Mutating a minibinder against a bacterial thioredoxin domain-containing protein

Target sequence: MPYYNSAELTPIWYDPASKEIDNIHKIPSFKFTNQDGKSVSNESMKGKIYVVSFFFATCPAICTTVNLRLRQIQQEFLNDDKVQLISHSITPEIDTVEALHEYAKKHSIESGKWNLVTGKKSEIYQIARQGYFADEDLGKPNNKGNFLHTDNILLIDHNGRIRGVYSGMSSYAMFNLTDDIKLLKKELNTI

Starting binder: MSSPYRTPERAEENFRLAYEALREAKRTGSEELRRRFRAWLNLQFAQFGDTPYRPEIEELYQQ

Co-folded model of the target and the binder:
């Protein structure tokens, strides 16, 4: 599987024995709070494959479609302790822990598998831009990210590296994401 | 400001690389090259939305 090492998101296939892998972009340090008031961080994701998305709980139909496809991922890997989901709120001032808890109940989101996370807006937008290469800065003179309604889903390996980029609005891409999770598990010998 | 990574030139490059990977995958039977085709196509969807297919890619599938 490839690595995504920069904001242009060009996939790169390295030799598995290459030392160049040691210098590949890693997701920077983060610590956020999920819908149950529990900490979610690089430490809690250590050794796990995880799927990353961005959302806000009051989002209309687009977020509903993406969340239904992510719920299919949740169900596929529900009993696999090496696979997790993280969804970052882009409106944390509205999406409180309590609001995310009610949202999770409404949408059958399992907190042991799929973390809806909130925190400081500046930290969320920093990891979105610098960690996951989300494009909100490129669309407007004002970079408040109020239009960060990205449906892009990212696949992160057990070392915190980006291994896939998918449109959450594409059923083709979301089927490929499911297969790519299984490929990463084989690559890691984690069954 | 506009994205330097969401240009018509980038879309053509993504499709060119997807096409080359698929052509080589069909020539060799390589599963790895089929997965490279999928990676380029997934990126195209993520960067440019629901316009995923080109006639030249579809024709190549039918060979």
């Amino acid at each position: 599987m490839p690595y995504y090492n920069s904001a242009e998101l060009t996939p790169i296939w390295y030799d598995p024995a290459s030392k160049e892998i040691d210098n590949i972009h890693k997701i920077p340090s983060f610590k956020f709070t999920n819908q149950d008031g529990k900490s979610v961080s690089n430490e809690s994701m250590k050794g796990k494959i995880y799927v990353v998305s961005f959302f806000f709980a009051t989002c209309p139909a687009i977020c509903t479609t993406v969340n239904l496809r992510l719920r299919q991922i949740q169900q596929e890997f529900l009993n696999d302790d090496k696979v997790q989901l993280i969804s970052h709120s882009i409106t944390p001032e509205i999406d409180t822990v309590e609001a995310l808890h009610e949202y999770a109940k409404k949408h059958s989101i399992e907190s042991g598998k799929w973390n809806l996370v909130t925190g400081k807006k500046s930290e969320i937008y920093q990891i979105a831009r610098q960690g996951y290469f989300a494009d909100e800065d490129l669309g407007k003179p004002n970079n408040k990210g109020n239009f960060l309604h990205t449906d892009n889903i990212l696949l992160i390996d057990h070392n915190g590296r980006i291994r896939g980029v998918y449109s959450g609005m594409s059923s083709y891409a979301m089927f490929n994401l499911t297969d790519d999770i299984k490929l990463l598990k084989k690559e890691l010998n984690t069954i | 400001m506009s994205s330097p990574y969401r240009t018509p030139e980038r879309a053509e490059e993504n499709f060119r690389l997807a096409y080359e990977a698929l052509r080589e995958a069909k020539r060799t039977g390589s599963e790895e090259l089929r997965r490279r085709f999928r990676a380029w196509l997934n990126l195209q969807f993520a960067q440019f939305g629901d316009t995923p297919y080109r006639p030249e890619i579809e024709e190549l599938y039918q060979q």

Every structure here is computed, and every verdict on binding comes from a predicted interface rather than a measurement.

1. Q: Is predicted binding tighter or looser after the binder mutations Arg35→Phe and Leu43→Met? A: Far looser, by prediction. In the starting design, our baseline, these second-helix residues rest against target Leu183 and Leu9, respectively. The mutant cannot be placed reliably, so its contacts are unknown and neither mutation can be singled out.

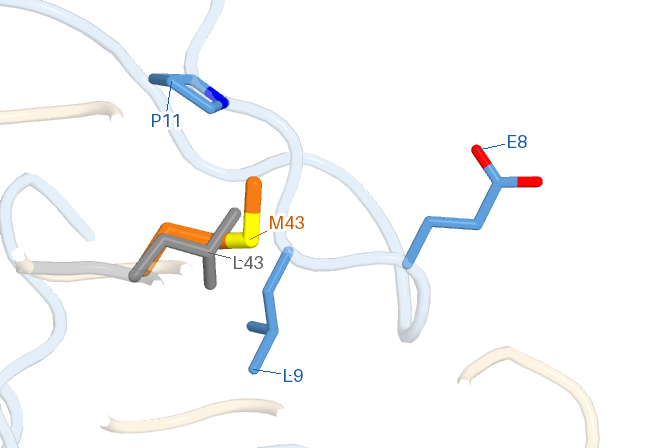
Leu43→Met near target Glu8, Leu9 and Pro11, with the old side chain gray, the new one orange and target residues blue. Only one of the repeated predictions is pictured each time, with dashes for its possible hydrogen bonds; the discussion ignores those that don't recur across predictions.

2. Q: Could you tell me whether Arg36→Met with Leu41→Val improves predicted affinity? A: No, predicted affinity drops sharply. Binder Arg36 lies against target Trp13, and Leu41 against target Tyr172. The mutant's pose is uncertain, but losing arginine's favorable pairing with an aromatic ring may contribute.

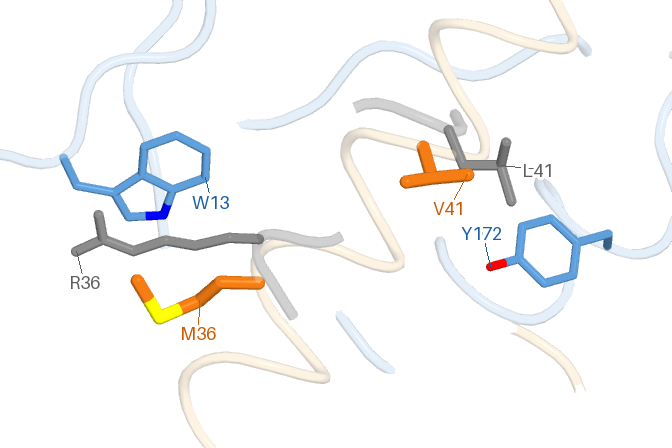
Arg36→Met and Leu41→Val, overlaid on the earlier pose, with target Trp13 and Tyr172.

3. Q: Are Ser3→Arg and Arg10→Phe tolerated without loss of predicted affinity? A: No, much of it is lost. Arg10, in the binder's first helix, hydrogen-bonds to target Thr10 and the backbone of target Glu8; phenylalanine only grazes them. Loop position 3 brushes target Asp135 either way, and binder Ala39 gains contact with target Pro11. The lost bonds may matter in this baseline.

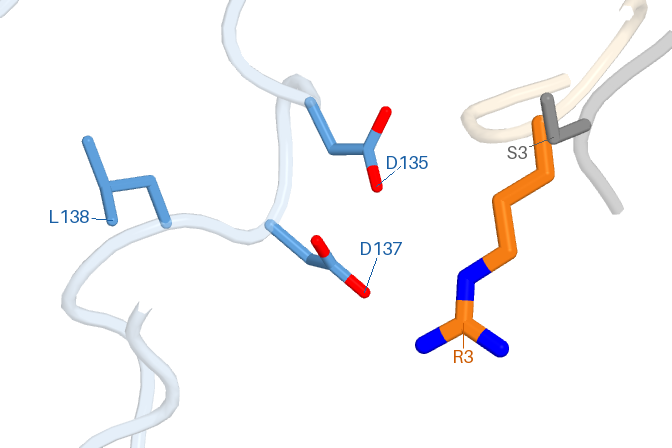
Ser3→Arg near target Asp135, Asp137 and Leu138.

4. Q: Would ordering Arg10→Met with Gln47→Thr give me a better predicted binder? A: No, one predicted to be far worse. Both original side chains hydrogen-bond to the target's Glu8 backbone. Methionine cannot replace such a bond and threonine may be too short, though no dependable pose confirms this.

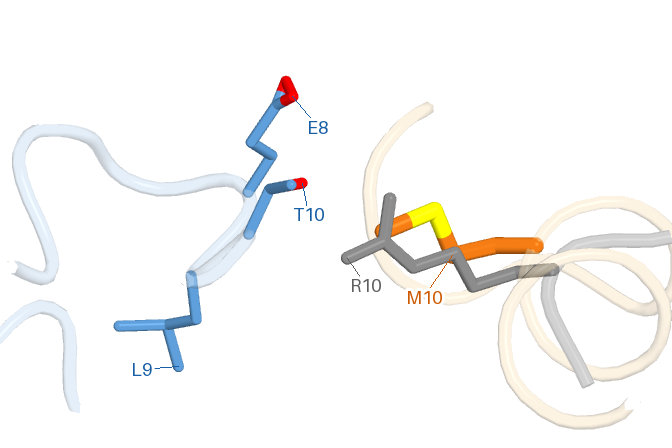
Arg10→Met near target Glu8, Leu9 and Thr10.

5. Q: Tighter or looser in the model after Tyr5→Arg, Phe37→Tyr and Leu43→Arg? A: Much looser, with no trustworthy pose. In the baseline, Tyr5 leans on target Ala7 and Glu8, Phe37 skims target Tyr172, and Leu43 meets target Leu9. Putting a charge against that leucine is one plausible cost.

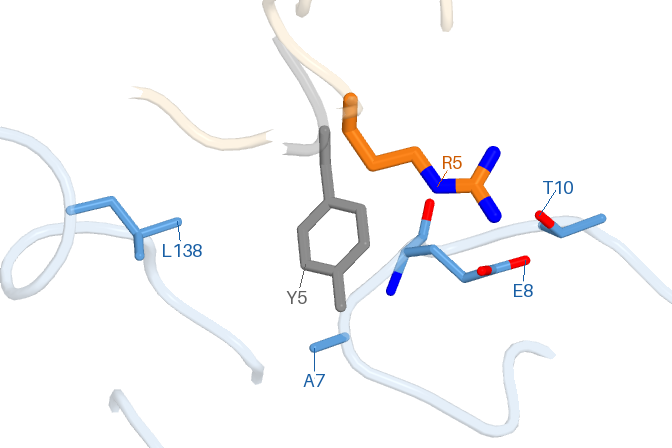
Tyr5→Arg, overlaid on the earlier pose, near target Ala7, Glu8, Thr10 and Leu138.

6. Q: Does Leu41→Val with Asp50→Tyr improve computed affinity? A: Yes, computed affinity improves, and this mutant becomes the baseline. Valine keeps the contact with target Tyr172, while loop position 50 has no steady partner before or after, so the contacts leave the gain unexplained. Valine's acceptance here casts suspicion on Arg36→Met in mutant 2.

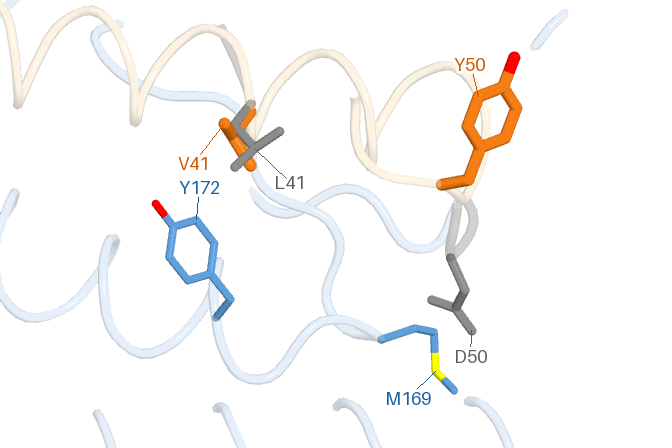
Leu41→Val and Asp50→Tyr, with target Met169 and Tyr172.

7. Q: Can the baseline take Pro4→Lys, Phe45→Tyr and Tyr53→Phe without losing predicted affinity? A: Yes, predicted affinity is about unchanged, and the baseline stays. Either ring at 45 sits against target Ser167 and Ser170. Position 4 remains unengaged, and 53 loses its faint touch on target Tyr172. Binder Met1 picks up target Leu9 and Asn152, while Arg38 stops packing against target Asn176.

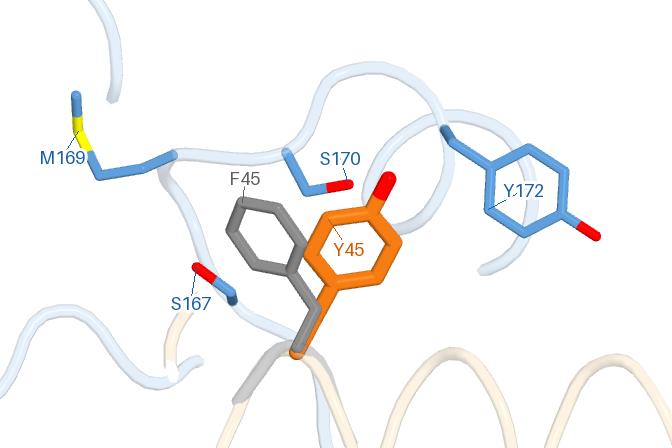
Phe45→Tyr among target Ser167, Met169, Ser170 and Tyr172.

8. Q: Should I expect a better binder from Arg38→His, Ala39→Trp and Trp40→Glu? A: No, expect a far worse one. Arg38 lies against target Asn176 and forms salt bridges with target Asp179 and Asp180. Ala39 and Trp40 cover target Trp13, with Trp40 also reaching target Pro11. The mutant's placement is unclear; lost charge pairing, crowding at 39 and an acid replacing a large ring could each hurt.

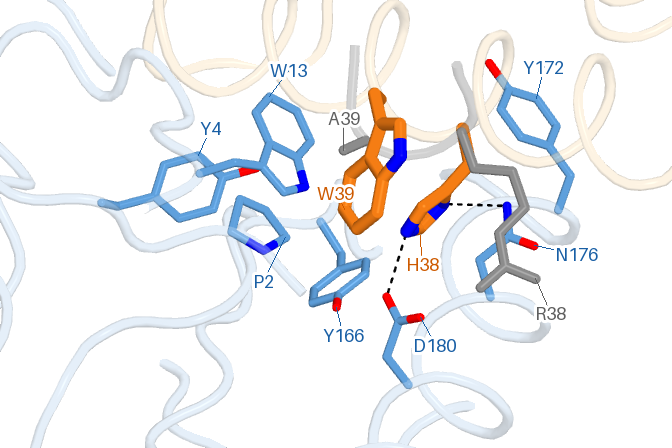
Arg38→His and Ala39→Trp, with nearby target residues including Trp13, Asn176 and Asp180.

9. Q: Is modelled binding tighter or looser after Leu17→Arg and Glu31→Leu? A: Tighter in the model, and both mutations join the baseline. These positions, in the first and second helices, make no lasting target contact before or after. Any benefit is presumably indirect, perhaps through the binder's fold or charge.

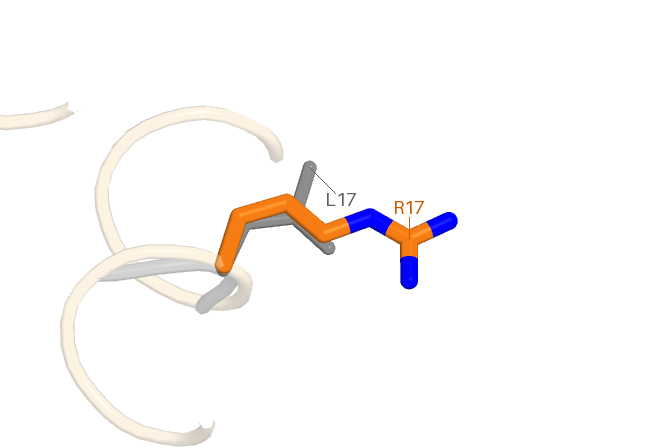
Leu17→Arg, with no target residue close enough to draw.

10. Q: Could you tell me whether Trp40→Phe with Leu43→Thr raises predicted affinity? A: No, predicted affinity falls steeply. Phe40 still meets target Pro11 and Trp13. Thr43 keeps target Leu9, adds Pro11 and hydrogen-bonds to target Tyr4, while binder Arg10 gains contact with target Glu8. More contacts need not help: both new side chains are smaller and probably bury less nonpolar surface.

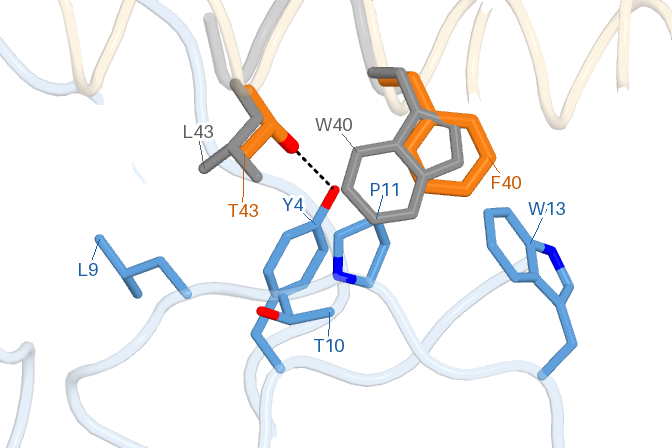
Leu43→Thr and Trp40→Phe against target Tyr4, Leu9, Thr10, Pro11 and Trp13.

11. Q: Are Arg23→Glu, Gln44→Leu and Tyr50→Asp tolerated without loss of computed affinity? A: Yes, and computed affinity even improves, making this the baseline, with Asp50 restored. None of these positions holds a steady target contact, old or new. Elsewhere, Val41 leaves target Tyr172 and the binder's third helix engages: Tyr61 settles against target Tyr172 and Ala173, and Gln62 hydrogen-bonds to that tyrosine. This rearrangement may explain the gain.

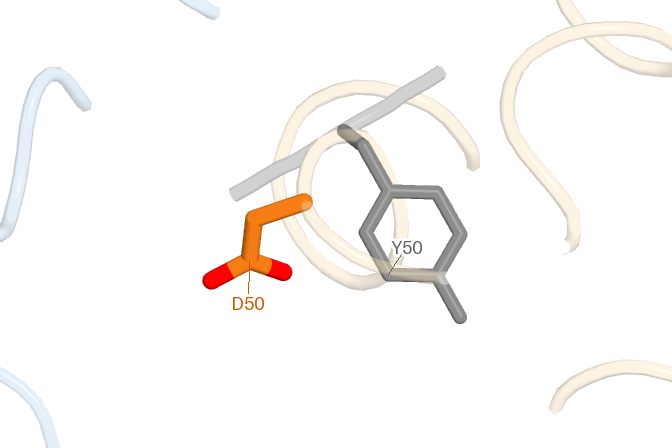
Tyr50→Asp, with the old binder overlaid on the new pose and no target residue near enough to draw.

12. Q: Would ordering Arg38→Gln with Gln47→Val get me a better predicted binder? A: No, the prediction is much worse. Gln38 still touches target Asn176 but loses arginine's hydrogen bond to it and the salt bridge to target Asp179. Val47 trades the bond to the target's Glu8 backbone for contact with Leu9. Binder Phe45 also leaves its site. New contacts from Arg6 to target Leu138 and Ala46 to target Asn152 apparently cannot compensate.

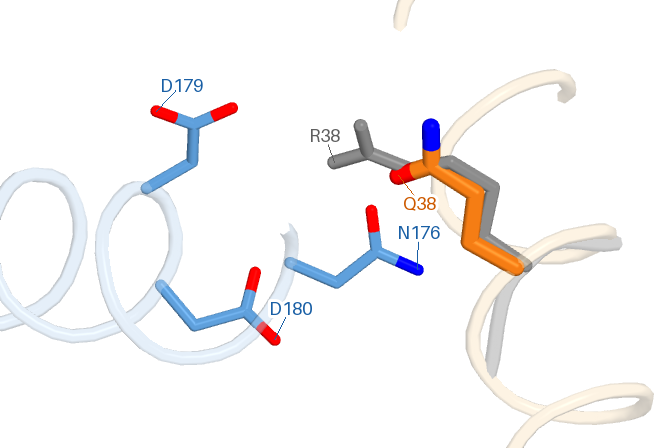
Arg38→Gln facing target Asn176, Asp179 and Asp180.

13. Q: Tighter or looser predicted binding after Tyr5→Asn and Gln47→Ile? A: Far looser, as modelled. Asn5 replaces the ring's packing on target Ala7 and Glu8 with hydrogen bonds to their backbone, still touching Glu8. Ile47 loses glutamine's bond and finds no steady partner. Binder Phe45 slips off target Ser167 and Met169, and Tyr61 off Ala173, despite new contacts with target Tyr166 and Asn176. Gln47's loss is a recurring suspect, though never tested alone.

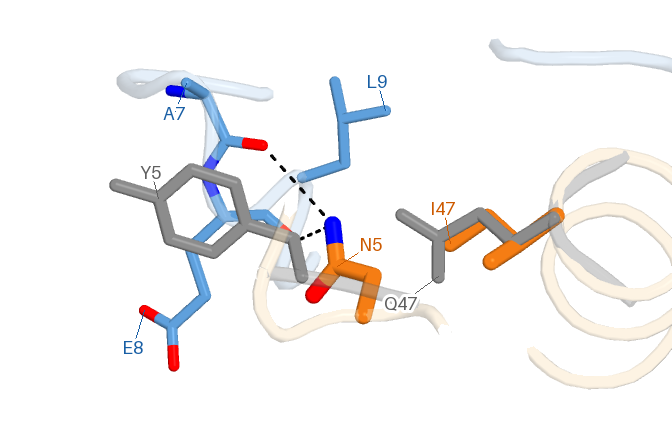
Tyr5→Asn and Gln47→Ile beside target Ala7, Glu8 and Leu9.

14. Q: Does Ser3→Tyr with Phe45→Tyr improve modelled affinity? A: No, modelled affinity is steady, and the baseline stands. Position 3 stays unengaged, and Tyr45 lies against target Ser167, Met169 and Ser170 just as phenylalanine does. As in mutant 7, the extra hydroxyl seems to add little.

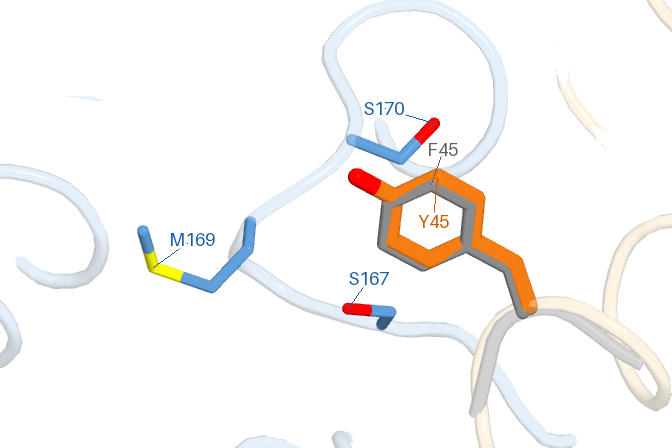
Phe45→Tyr against target Ser167, Met169 and Ser170.

15. Q: Are Ser3→Arg, Arg10→Met and Gln62→Leu tolerated without loss of predicted affinity? A: Yes, with essentially no predicted change, so they are not adopted. Met10 gives up the salt bridge to target Glu8 and the hydrogen bond to target Thr10; it and Arg3 merely brush Glu8. Leu62 packs against target Tyr172 instead of hydrogen-bonding. Arg10 thus looks dispensable here, which points toward Gln47→Thr in mutant 4, although the baselines differ.

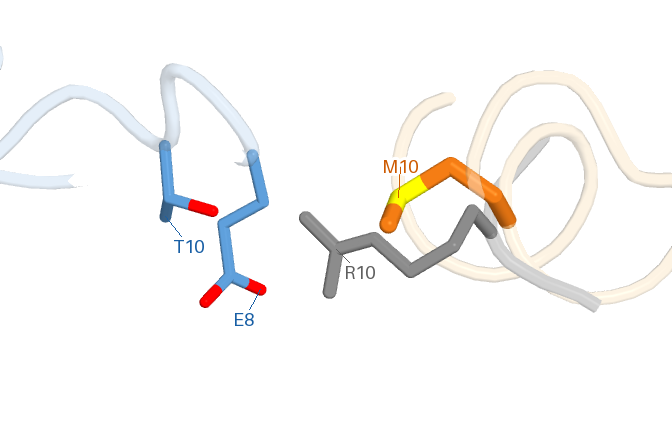
Arg10→Met near target Glu8 and Thr10.

16. Q: Should I expect a better binder if I order Arg36→Glu with Asn42→Arg? A: No, expect a much worse one. Arg36 normally rests on target Trp13, while Asn42 fits against target Tyr166 and hydrogen-bonds to target Asn176. No convincing pose emerges, but glutamate may suit the tryptophan face poorly, and arginine may overfill asparagine's place.

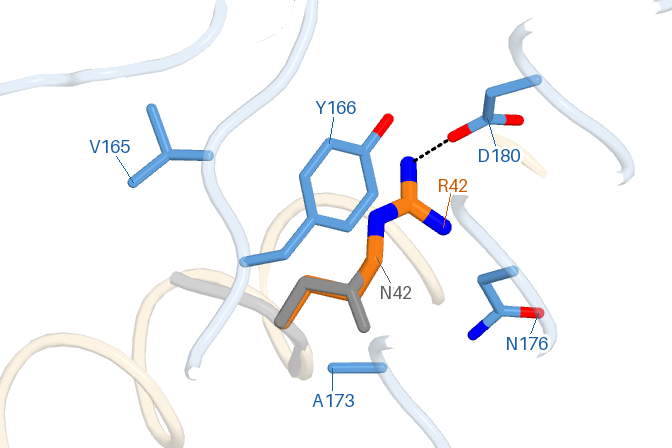
Asn42→Arg among target Val165, Tyr166, Ala173, Asn176 and Asp180.

17. Q: Is computed binding tighter or looser after Asn42→Asp and Tyr61→Leu? A: Computed binding is far looser, and the pose unresolved. Aspartate matches asparagine's size, but lacks its hydrogen-bond donor for target Asn176 and brings a negative charge toward an acidic helix. Leucine removes the ring lying against target Tyr172 and Ala173. Either could be responsible.

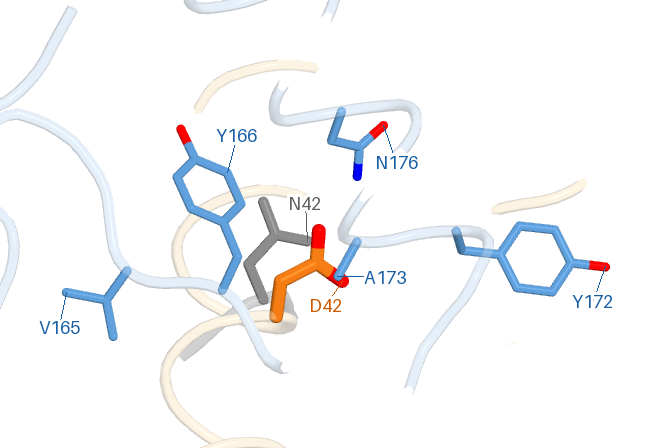
Asn42→Asp, overlaid on the earlier pose, near target Val165, Tyr166, Tyr172, Ala173 and Asn176.

18. Q: Could you tell me whether Met1→Phe, Ser3→Gln and Arg38→Ser improve predicted affinity? A: No, predicted affinity drops a long way. Phe1 finds no partner, while the previously unengaged position 3 now touches target Glu136 and Asp137, hydrogen-bonding to the former's backbone. Ser38 hardly reaches target Asn176 and loses the Asp179 salt bridge, and binder Phe45 and Tyr61 shed contacts too. Losing Arg38 is the likeliest cause, consistent with mutants 8 and 12.

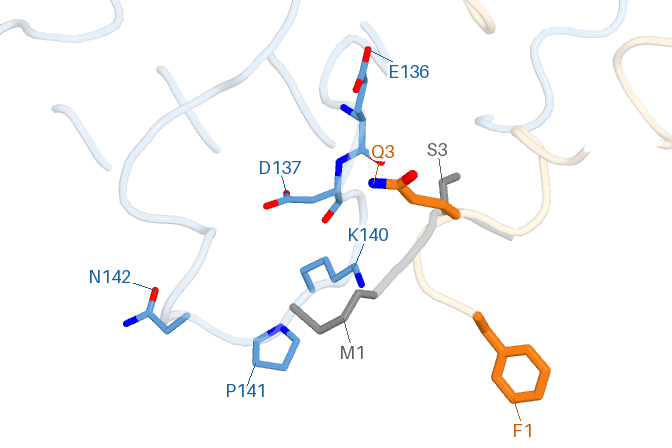
Ser3→Gln and Met1→Phe near target Glu136, Asp137, Lys140, Pro141 and Asn142.

The best design overall is mutant 11, with a confidently modelled interface and predicted binding far better than the start. It carries Leu17→Arg, Arg23→Glu, Glu31→Leu, Leu41→Val and Gln44→Leu.

Final binder: MSSPYRTPERAEENFRRAYEALEEAKRTGSLELRRRFRAWVNLLFAQFGDTPYRPEIEELYQQ

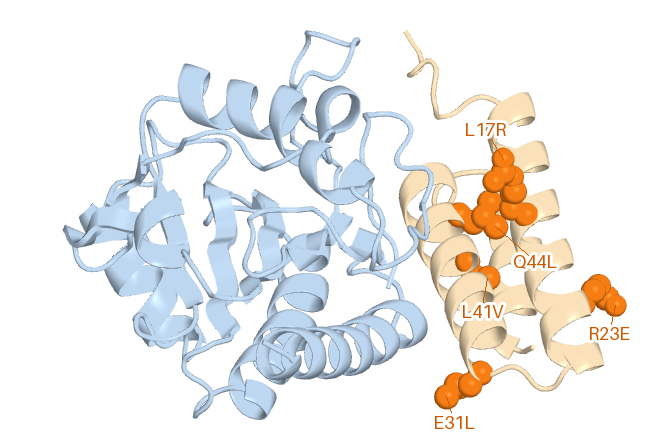
The final complex, target pale blue and binder pale orange, with side chains that differ from the start as orange spheres.

What does this target want? The predictions favor keeping the binder's second helix as the main contact surface. On the polar side, that means Arg38 for target Asn176 and Asp179, a neutral Asn42 for target Tyr166 and Asn176, and Gln47 to reach the target's Glu8 backbone. For packing, they favor Arg36, a small Ala39 and a large Trp40 around target Trp13, Leu43 against target Leu9, and phenylalanine or tyrosine at 45 against target Ser167, Met169 and Ser170. At the edges, binder Tyr5, Arg35 and Tyr61 appear worth keeping, while positions 10 and 62 can accept nonpolar replacements together in the final background.

The predictions disfavor removing the charge at 38, adding one at 42, shrinking 40 and 43, or putting short, branched side chains at 47. Since mutations always come in groups, these preferences are inferences. The predicted gains come from mutants that leave the main contacts intact and mostly alter positions away from the target.